# Tuning a minibinder against SecB

The target is the preprotein translocase subunit SecB from an unclassified Flavobacterium, possibly just one domain of it. The starting design is a 70-residue minibinder.

Target sequence: MENKDQISFGLRKITTEQFAIIESAFDKANQNIQIGNGLRFGFNLEKRVITVLLSVQFNQDKGPFLLLEIGCLFEIIPEHWKTLYDEDTKEIKIPIALARHLVVLAMGTLRGVLHAKTENTPFNMFLLPTINVTEMVKEDVTIKTIDSVELK

Starting binder: MRRLVARLEPNLDSPDTGRHLATAPEAIALATGGEPEAYEFRRRIREDDDGERYLVVDIYYKDDEARRAQ

This is the structural model for those sequences.
Amino acid sequence: MENKDQISFGLRKITTEQFAIIESAFDKANQNIQIGNGLRFGFNLEKRVITVLLSVQFNQDKGPFLLLEIGCLFEIIPEHWKTLYDEDTKEIKIPIALARHLVVLAMGTLRGVLHAKTENTPFNMFLLPTINVTEMVKEDVTIKTIDSVELK
Amino acid sequence: MRRLVARLEPNLDSPDTGRHLATAPEAIALATGGEPEAYEFRRRIREDDDGERYLVVDIYYKDDEARRAQ
Repeated sequence: MENKDQISFGLRKITTEQFAIIESAFDKANQNIQIGNGLRFGFNLEKRVITVLLSVQFNQDKGPFLLLEIGCLFEIIPEHWKTLYDEDTKEIKIPIALARHLVVLAMGTLRGVLHAKTENTPFNMFLLPTINVTEMVKEDVTIKTIDSVELK
Repeated sequence: MRRLVARLEPNLDSPDTGRHLATAPEAIALATGGEPEAYEFRRRIREDDDGERYLVVDIYYKDDEARRAQ
């Protein structure tokens, strides 16, 4: 039993928020592919959950031809939750180190889910590239719970 | 051997589903080139163990052999 200064959490659930393969938007002769990523944080106050919503989108001129968005639901232990959630301001404040750690875990999950969902299709060759999590998360994350839709 | 033209899999229980491309008419239009009657649609509901409902829409050409001959 070691007393640590870090936040204890457990991954409770992985959701597929959306998935699409649109082959007609893919041109095999066009080598220009733009890859976009999205990151959002969700929450559930009753369950003490922080959700990392992470997406990837592969685009060409017509639009996206492959996209995936997942949610990774992390439950925080009650002792540590009270350090994140301020009842007076109704804000969840996620320290940058924790936010980056959760995003790294979600990135690996997104990569695996993308590979599995495209298995046995011509799109299995499209892998999630190496992504700089430090650039995706540059500061502490604040969620104003009044302005955000709570997740299930 | 049927060739998948598009697969759309929105999570119907996501609070963001109304903004997702996978639920938008634009995705159908993109996948079919604006000619949906030339395509075959297969729809089903998949529910996971936590009760999340997904609409899986698979879109195929009706006549791949005729298209290739042209």

The binder lays its first strand alongside a strand of the target. Backbone hydrogen bonds join binder V5, R7, E9 and N11 to target E23, I21, F19 and E17, respectively. The binder's first helix sits next to this seam, with L21 against target P64 and L67, and L30 against target I22, A25 and K62. Salt bridges link binder R3 to target E23, E9 to target K117, D16 to target R40, and D50 and E52 to target K13.

Every structure here is a model, and every verdict rests on predicted interface scores rather than measured affinity. Each candidate is built from and compared with the template, meaning the best design so far. Mutations always refer to the binder.

## 1. R3→K + L8→I

The calculation disfavors R3→K + L8→I. In the template, binder R3 forms a salt bridge from its loop to target E23, while L8, on the first strand, rests against target A20. Both swaps are conservative, keeping a positive charge and a hydrophobic side chain, yet the candidate cannot be placed reliably on the target. The contacts do not explain why, or which mutation matters.

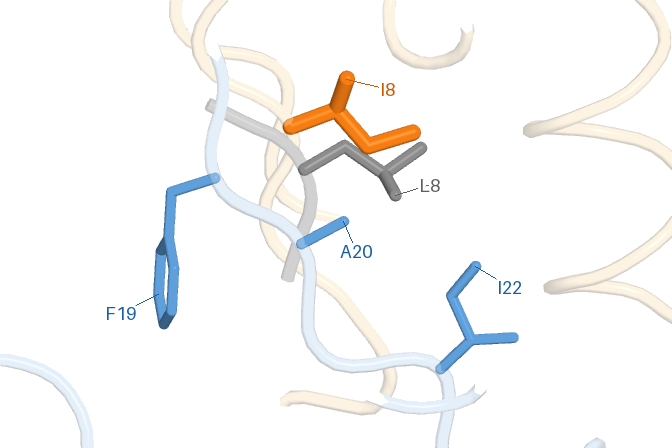
L8→I near target F19, A20 and I22, with the old side chain in gray, the new one in orange and target residues in blue. In every panel, a dashed line is a polar contact in that particular model; the text follows the consensus of the predictions, so the two can differ.

## 2. Y54→H

With Y54→H, the modelled interaction is essentially unchanged. Binder Y54, on the third strand, leans on target T16, whereas the smaller histidine only grazes it. The full bulk of tyrosine seems unnecessary here. The starting design remains the template.

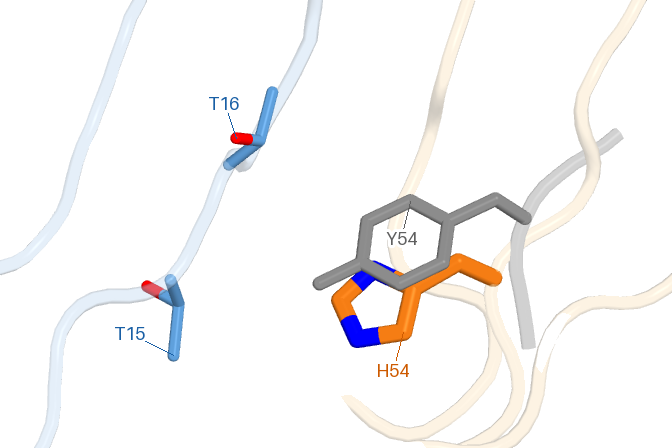
Y54→H beside target T15 and T16.

## 3. E9→P

E9→P is inferior by the score, and its position on the target is uncertain. Binder E9 does three jobs from the first strand: it pairs with the backbone of target F19, lies against that residue and forms a salt bridge with target K117. Proline has no charge and no backbone NH, and it fits poorly into paired strands. Any of these could account for the result.

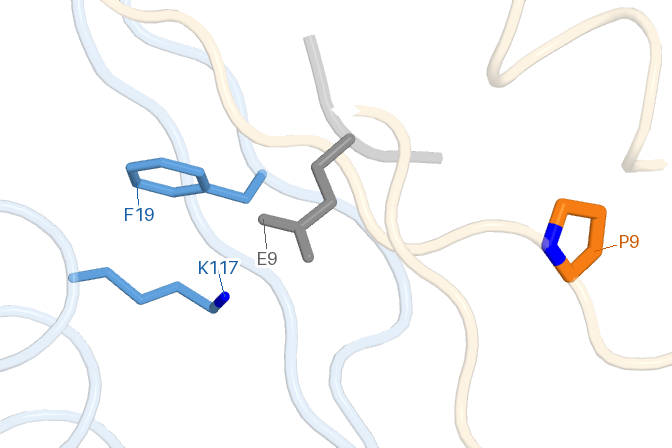
E9→P laid onto the template's pose, with target F19 and K117.

## 4. L4→Y + N11→W

The modelled interaction gets weaker with L4→Y + N11→W, and no dependable binding arrangement emerges. Both residues lie in binder loops. L4 only brushes target E23, but N11 is closely engaged, hydrogen bonding to the backbones of target T16 and E17 and nestling against E17. Tryptophan may be too large for that polar spot, although the tyrosine's effect cannot be separated out.

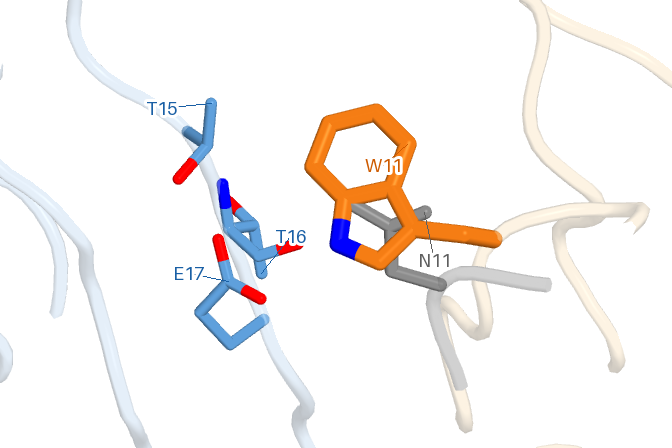
N11→W superimposed on the template's pose, near target T15, T16 and E17.

## 5. L8→V + A31→V

L8→V + A31→V is disfavored by the calculation, which leaves the binder's placement in doubt. Valine shortens the side chain that meets target A20 from binder position 8. It also enlarges helix residue A31, whose backbone hydrogen bonds to target S24. Valine branches close to the backbone and suits helices less well than alanine does, but either mutation could be responsible.

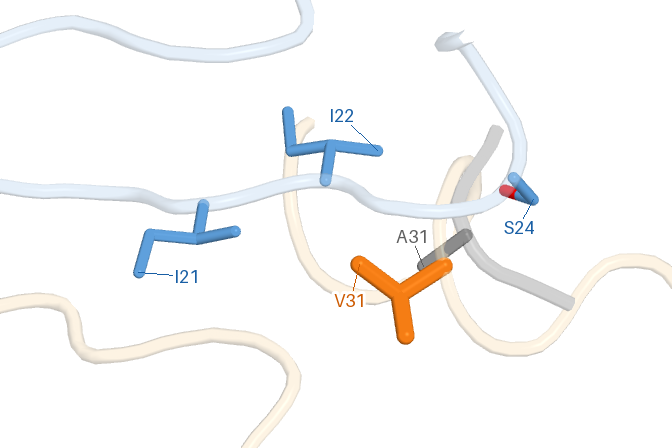
A31→V near target I21, I22 and S24.

## 6. R7→F

By the score, R7→F is inferior to the template. Binder R7, on the first strand, pairs with the backbone of target I21 and lies against target F19. Phenylalanine could in principle keep the pairing and add an aromatic contact, but the model finds no convincing fit. A rigid ring may be a poor substitute for arginine's long, flexible, charged side chain.

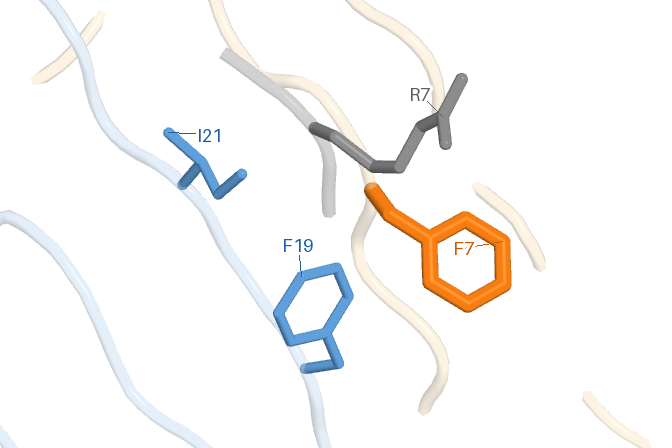
R7→F next to target F19 and I21.

## 7. E9→Q + N11→Y

E9→Q + N11→Y weakens the modelled interaction, and the predicted complex is unreliable. Glutamine is about the size of binder E9 but lacks the charge for a salt bridge with target K117. Tyrosine puts a large ring where the compact N11 meets target T16 and E17. Both are plausible costs, and this pair does not distinguish them.

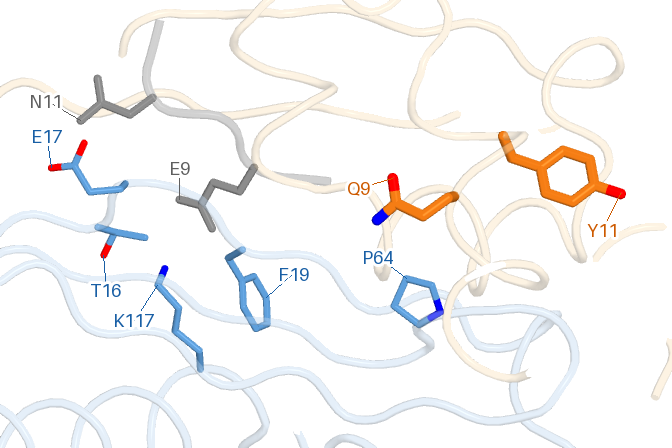
E9→Q + N11→Y overlaid on the template's pose, with target T16, E17, F19, P64 and K117.

## 8. R3→L + E9→N

The calculation disfavors R3→L + E9→N and settles on no trustworthy arrangement. The mutations remove the charges behind two salt bridges, binder R3 to target E23 and binder E9 to target K117. These flank the paired strand and may help hold it in register, though neither mutation can be blamed alone. The template is still the starting design.

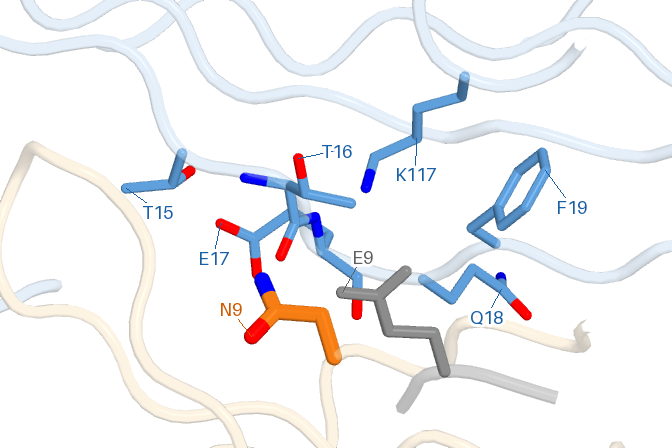
E9→N laid onto the template's pose, near target E17, Q18, F19 and K117.

## 9. A27→L + Y54→H

A27→L + Y54→H makes the modelled interaction much stronger. Binder A27, in the first helix, hardly reaches target I22, while leucine settles against both I22 and target L67. Nearby, binder L30 gains a contact with target P64 and gives up its backbone hydrogen bond to target S24. Binder H54 rests on target T16, as tyrosine did.

Y54→H alone made no real difference in candidate 2, which points to leucine as the likely source of the gain. It appears to fill hydrophobic space that alanine leaves open. Both mutations go into the new template.

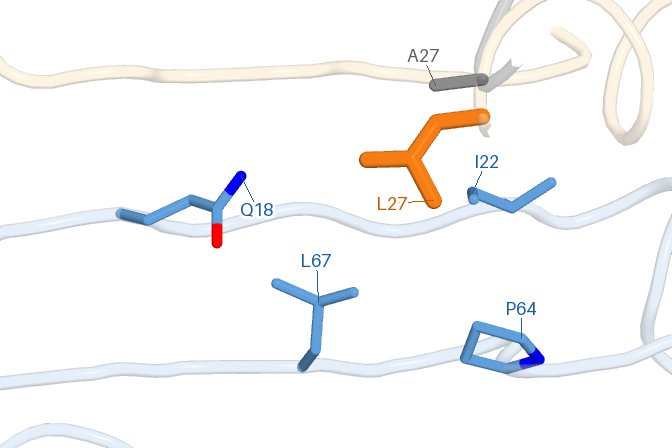
A27→L among target Q18, I22, P64 and L67.

## 10. R46→V + E52→K

R46→V + E52→K is strongly disfavored, with no reliable placement on the target. Binder R46, on the second strand, sits near the like-charged target K117, so removing its charge might seem helpful. However, binder E52, on the third strand, forms salt bridges with target K13 and K152, and a lysine there would face two positive charges. Repulsion is a reasonable explanation, but valine's contribution is unknown.

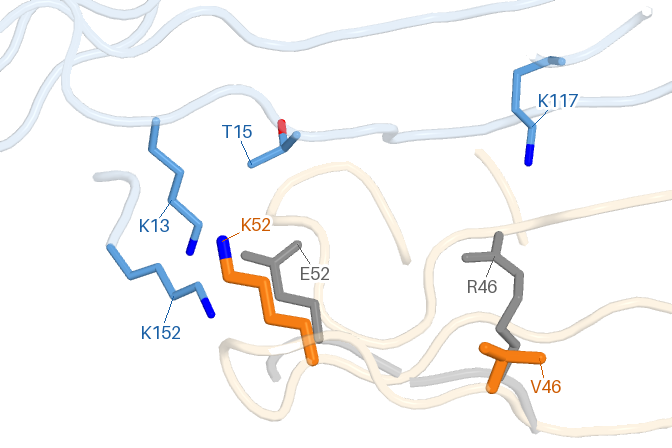
R46→V + E52→K superimposed on the template's pose, with target K13, T15, K117 and K152.

## 11. H20→K + L27→H

H20→K + L27→H comes out inferior by the score. Both positions are in the binder's first helix. K20 keeps histidine's contacts with target E17 and Q18, and trades a hydrogen bond to the E17 backbone for salt bridges with target E17 and E69. The more polar H27 still meets target I22 but loses L67.

The new salt bridges are not enough to make the pair an improvement. The result fits a preference for a hydrophobic residue at binder position 27, though the lysine could also carry a cost.

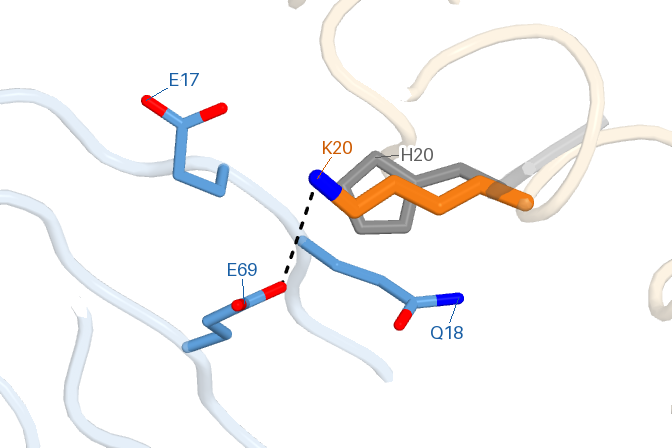
H20→K facing target E17, Q18 and E69.

## 12. A6→V

The modelled interaction gets much weaker with A6→V, and the binder's position becomes uncertain. In the template, binder A6 tucks against target I22, between the backbone-paired V5 and R7. Valine normally suits a strand, so the likelier problem is space: two extra methyl groups may crowd the spot where the chains meet.

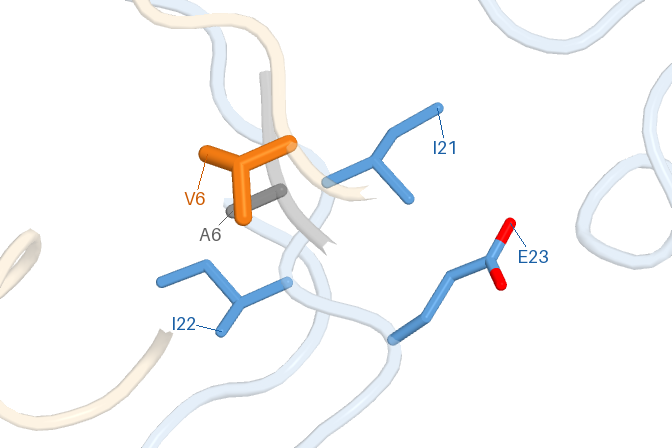
A6→V beside target I21, I22 and E23.

## 13. E9→P

E9→P, now on the template carrying L27 and H54, is heavily disfavored by the calculation. Binder E9 still pairs with and lies against target F19, and still forms its salt bridge with target K117. As in candidate 3, the proline version yields no credible complex. Better packing at the helix apparently cannot make up for disturbing this strand position.

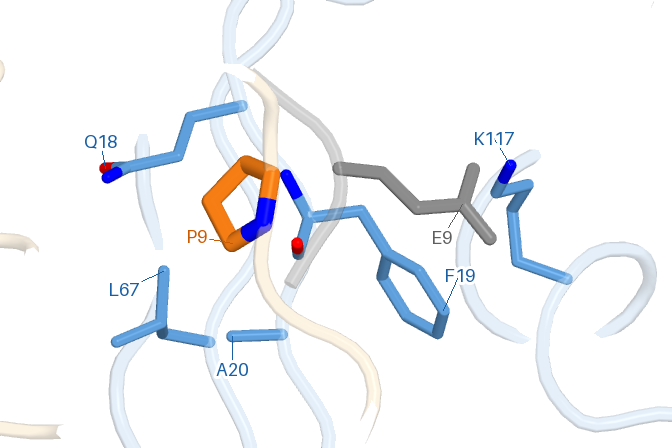
E9→P overlaid on the template's pose, near target Q18, F19, A20 and K117.

## 14. L8→I

L8→I is about level with the template by the score. Binder L8 now contacts target I22, and isoleucine keeps that contact while also reaching target A20. Either hydrophobic shape seems acceptable, and leucine stays. This raises suspicion of R3→K in candidate 1, although the different template prevents a firm conclusion.

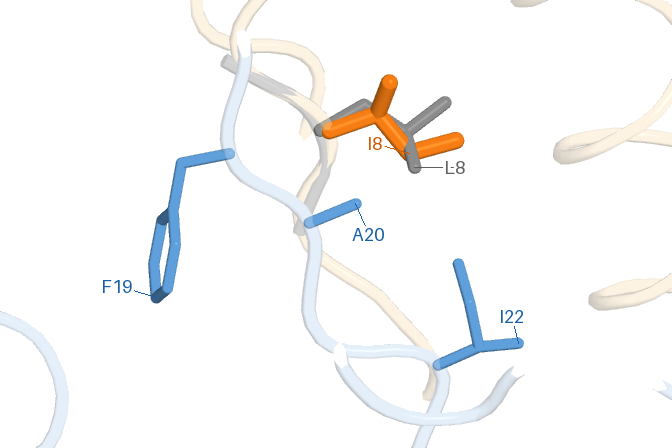
L8→I with target F19, A20 and I22.

## 15. L8→D

The calculation disfavors L8→D. Aspartate hydrogen bonds to target Q18 and touches target A20, but gives up leucine's contact with target I22. Elsewhere, binder L27 also loses I22, and binder E9 loses its salt bridge with target K117. A charge in this hydrophobic area seems to unsettle its neighbors, at a cost the new hydrogen bond does not repay.

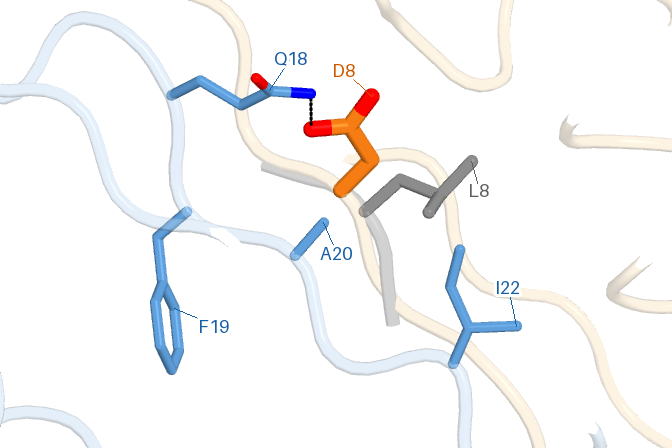
L8→D near target Q18, F19, A20 and I22.

## 16. D13→E

D13→E is far superior by the score. Binder D13, in the loop after the first strand, makes only glancing contact with target K152. Glutamate carries the same charge one carbon farther out and forms a salt bridge with that lysine. Binder S14 also gains packing against target E17, and binder R19 no longer sits close to the like-charged target R40. The extra reach probably helps both directly and by letting the loop settle. The mutation is kept.

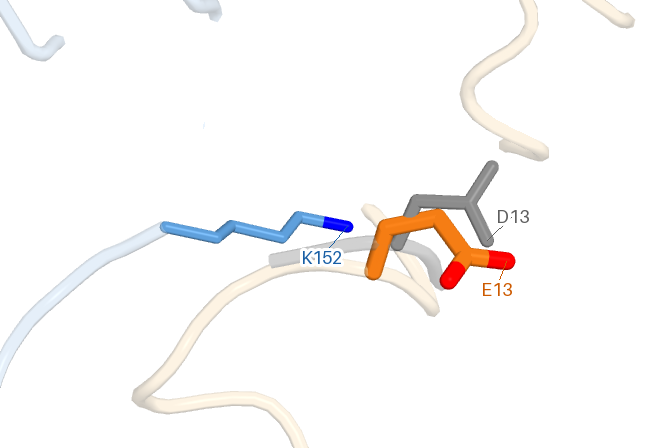
D13→E beside target K152.

## The resulting design

Candidate 16 is the best design overall, carrying D13→E + A27→L + Y54→H. Its interface is confidently predicted, and the modelled interaction is much stronger than at the start.

Final binder: MRRLVARLEPNLESPDTGRHLATAPELIALATGGEPEAYEFRRRIREDDDGERHLVVDIYYKDDEARRAQ

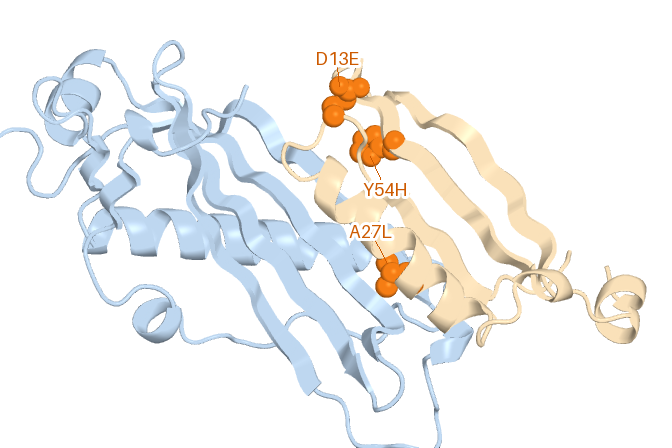
The whole final complex, with the target in pale blue, the binder in pale orange and the side chains that differ from the start as orange spheres.

## What this target wants from a binder

The predictions favor an intact strand pairing, with binder V5, R7, E9 and N11 running along target residues 17 to 24. This seam tolerates little change. The preferred side chains are a small alanine at binder position 6, arginine over phenylalanine at 7, and leucine or isoleucine at 8. Glutamate at 9 and a compact asparagine at 11 are worth keeping, though apart from E9→P their replacements were tested only in pairs.

Next to the seam, the calculation favors hydrophobic cover for the patch around target I22 and P64. Binder L27 and L30 supply it from the helix, joined at I22 by A6 and L8. At binder position 54, either tyrosine or histidine serves against target T16.

Around the edges, the favored design offers complementary charges with enough reach. Binder E9, E13 and E52 meet target K117, K152 and K13, respectively, while binder D16 meets target R40. Binder R3 and R19 pair with target E23 and E69.

The predictions argue against proline in the paired strand, extra bulk at binder position 6 and aspartate at 8. Less directly, they also warn against large rings at 11, a polar residue at 27 and a positive charge at 52.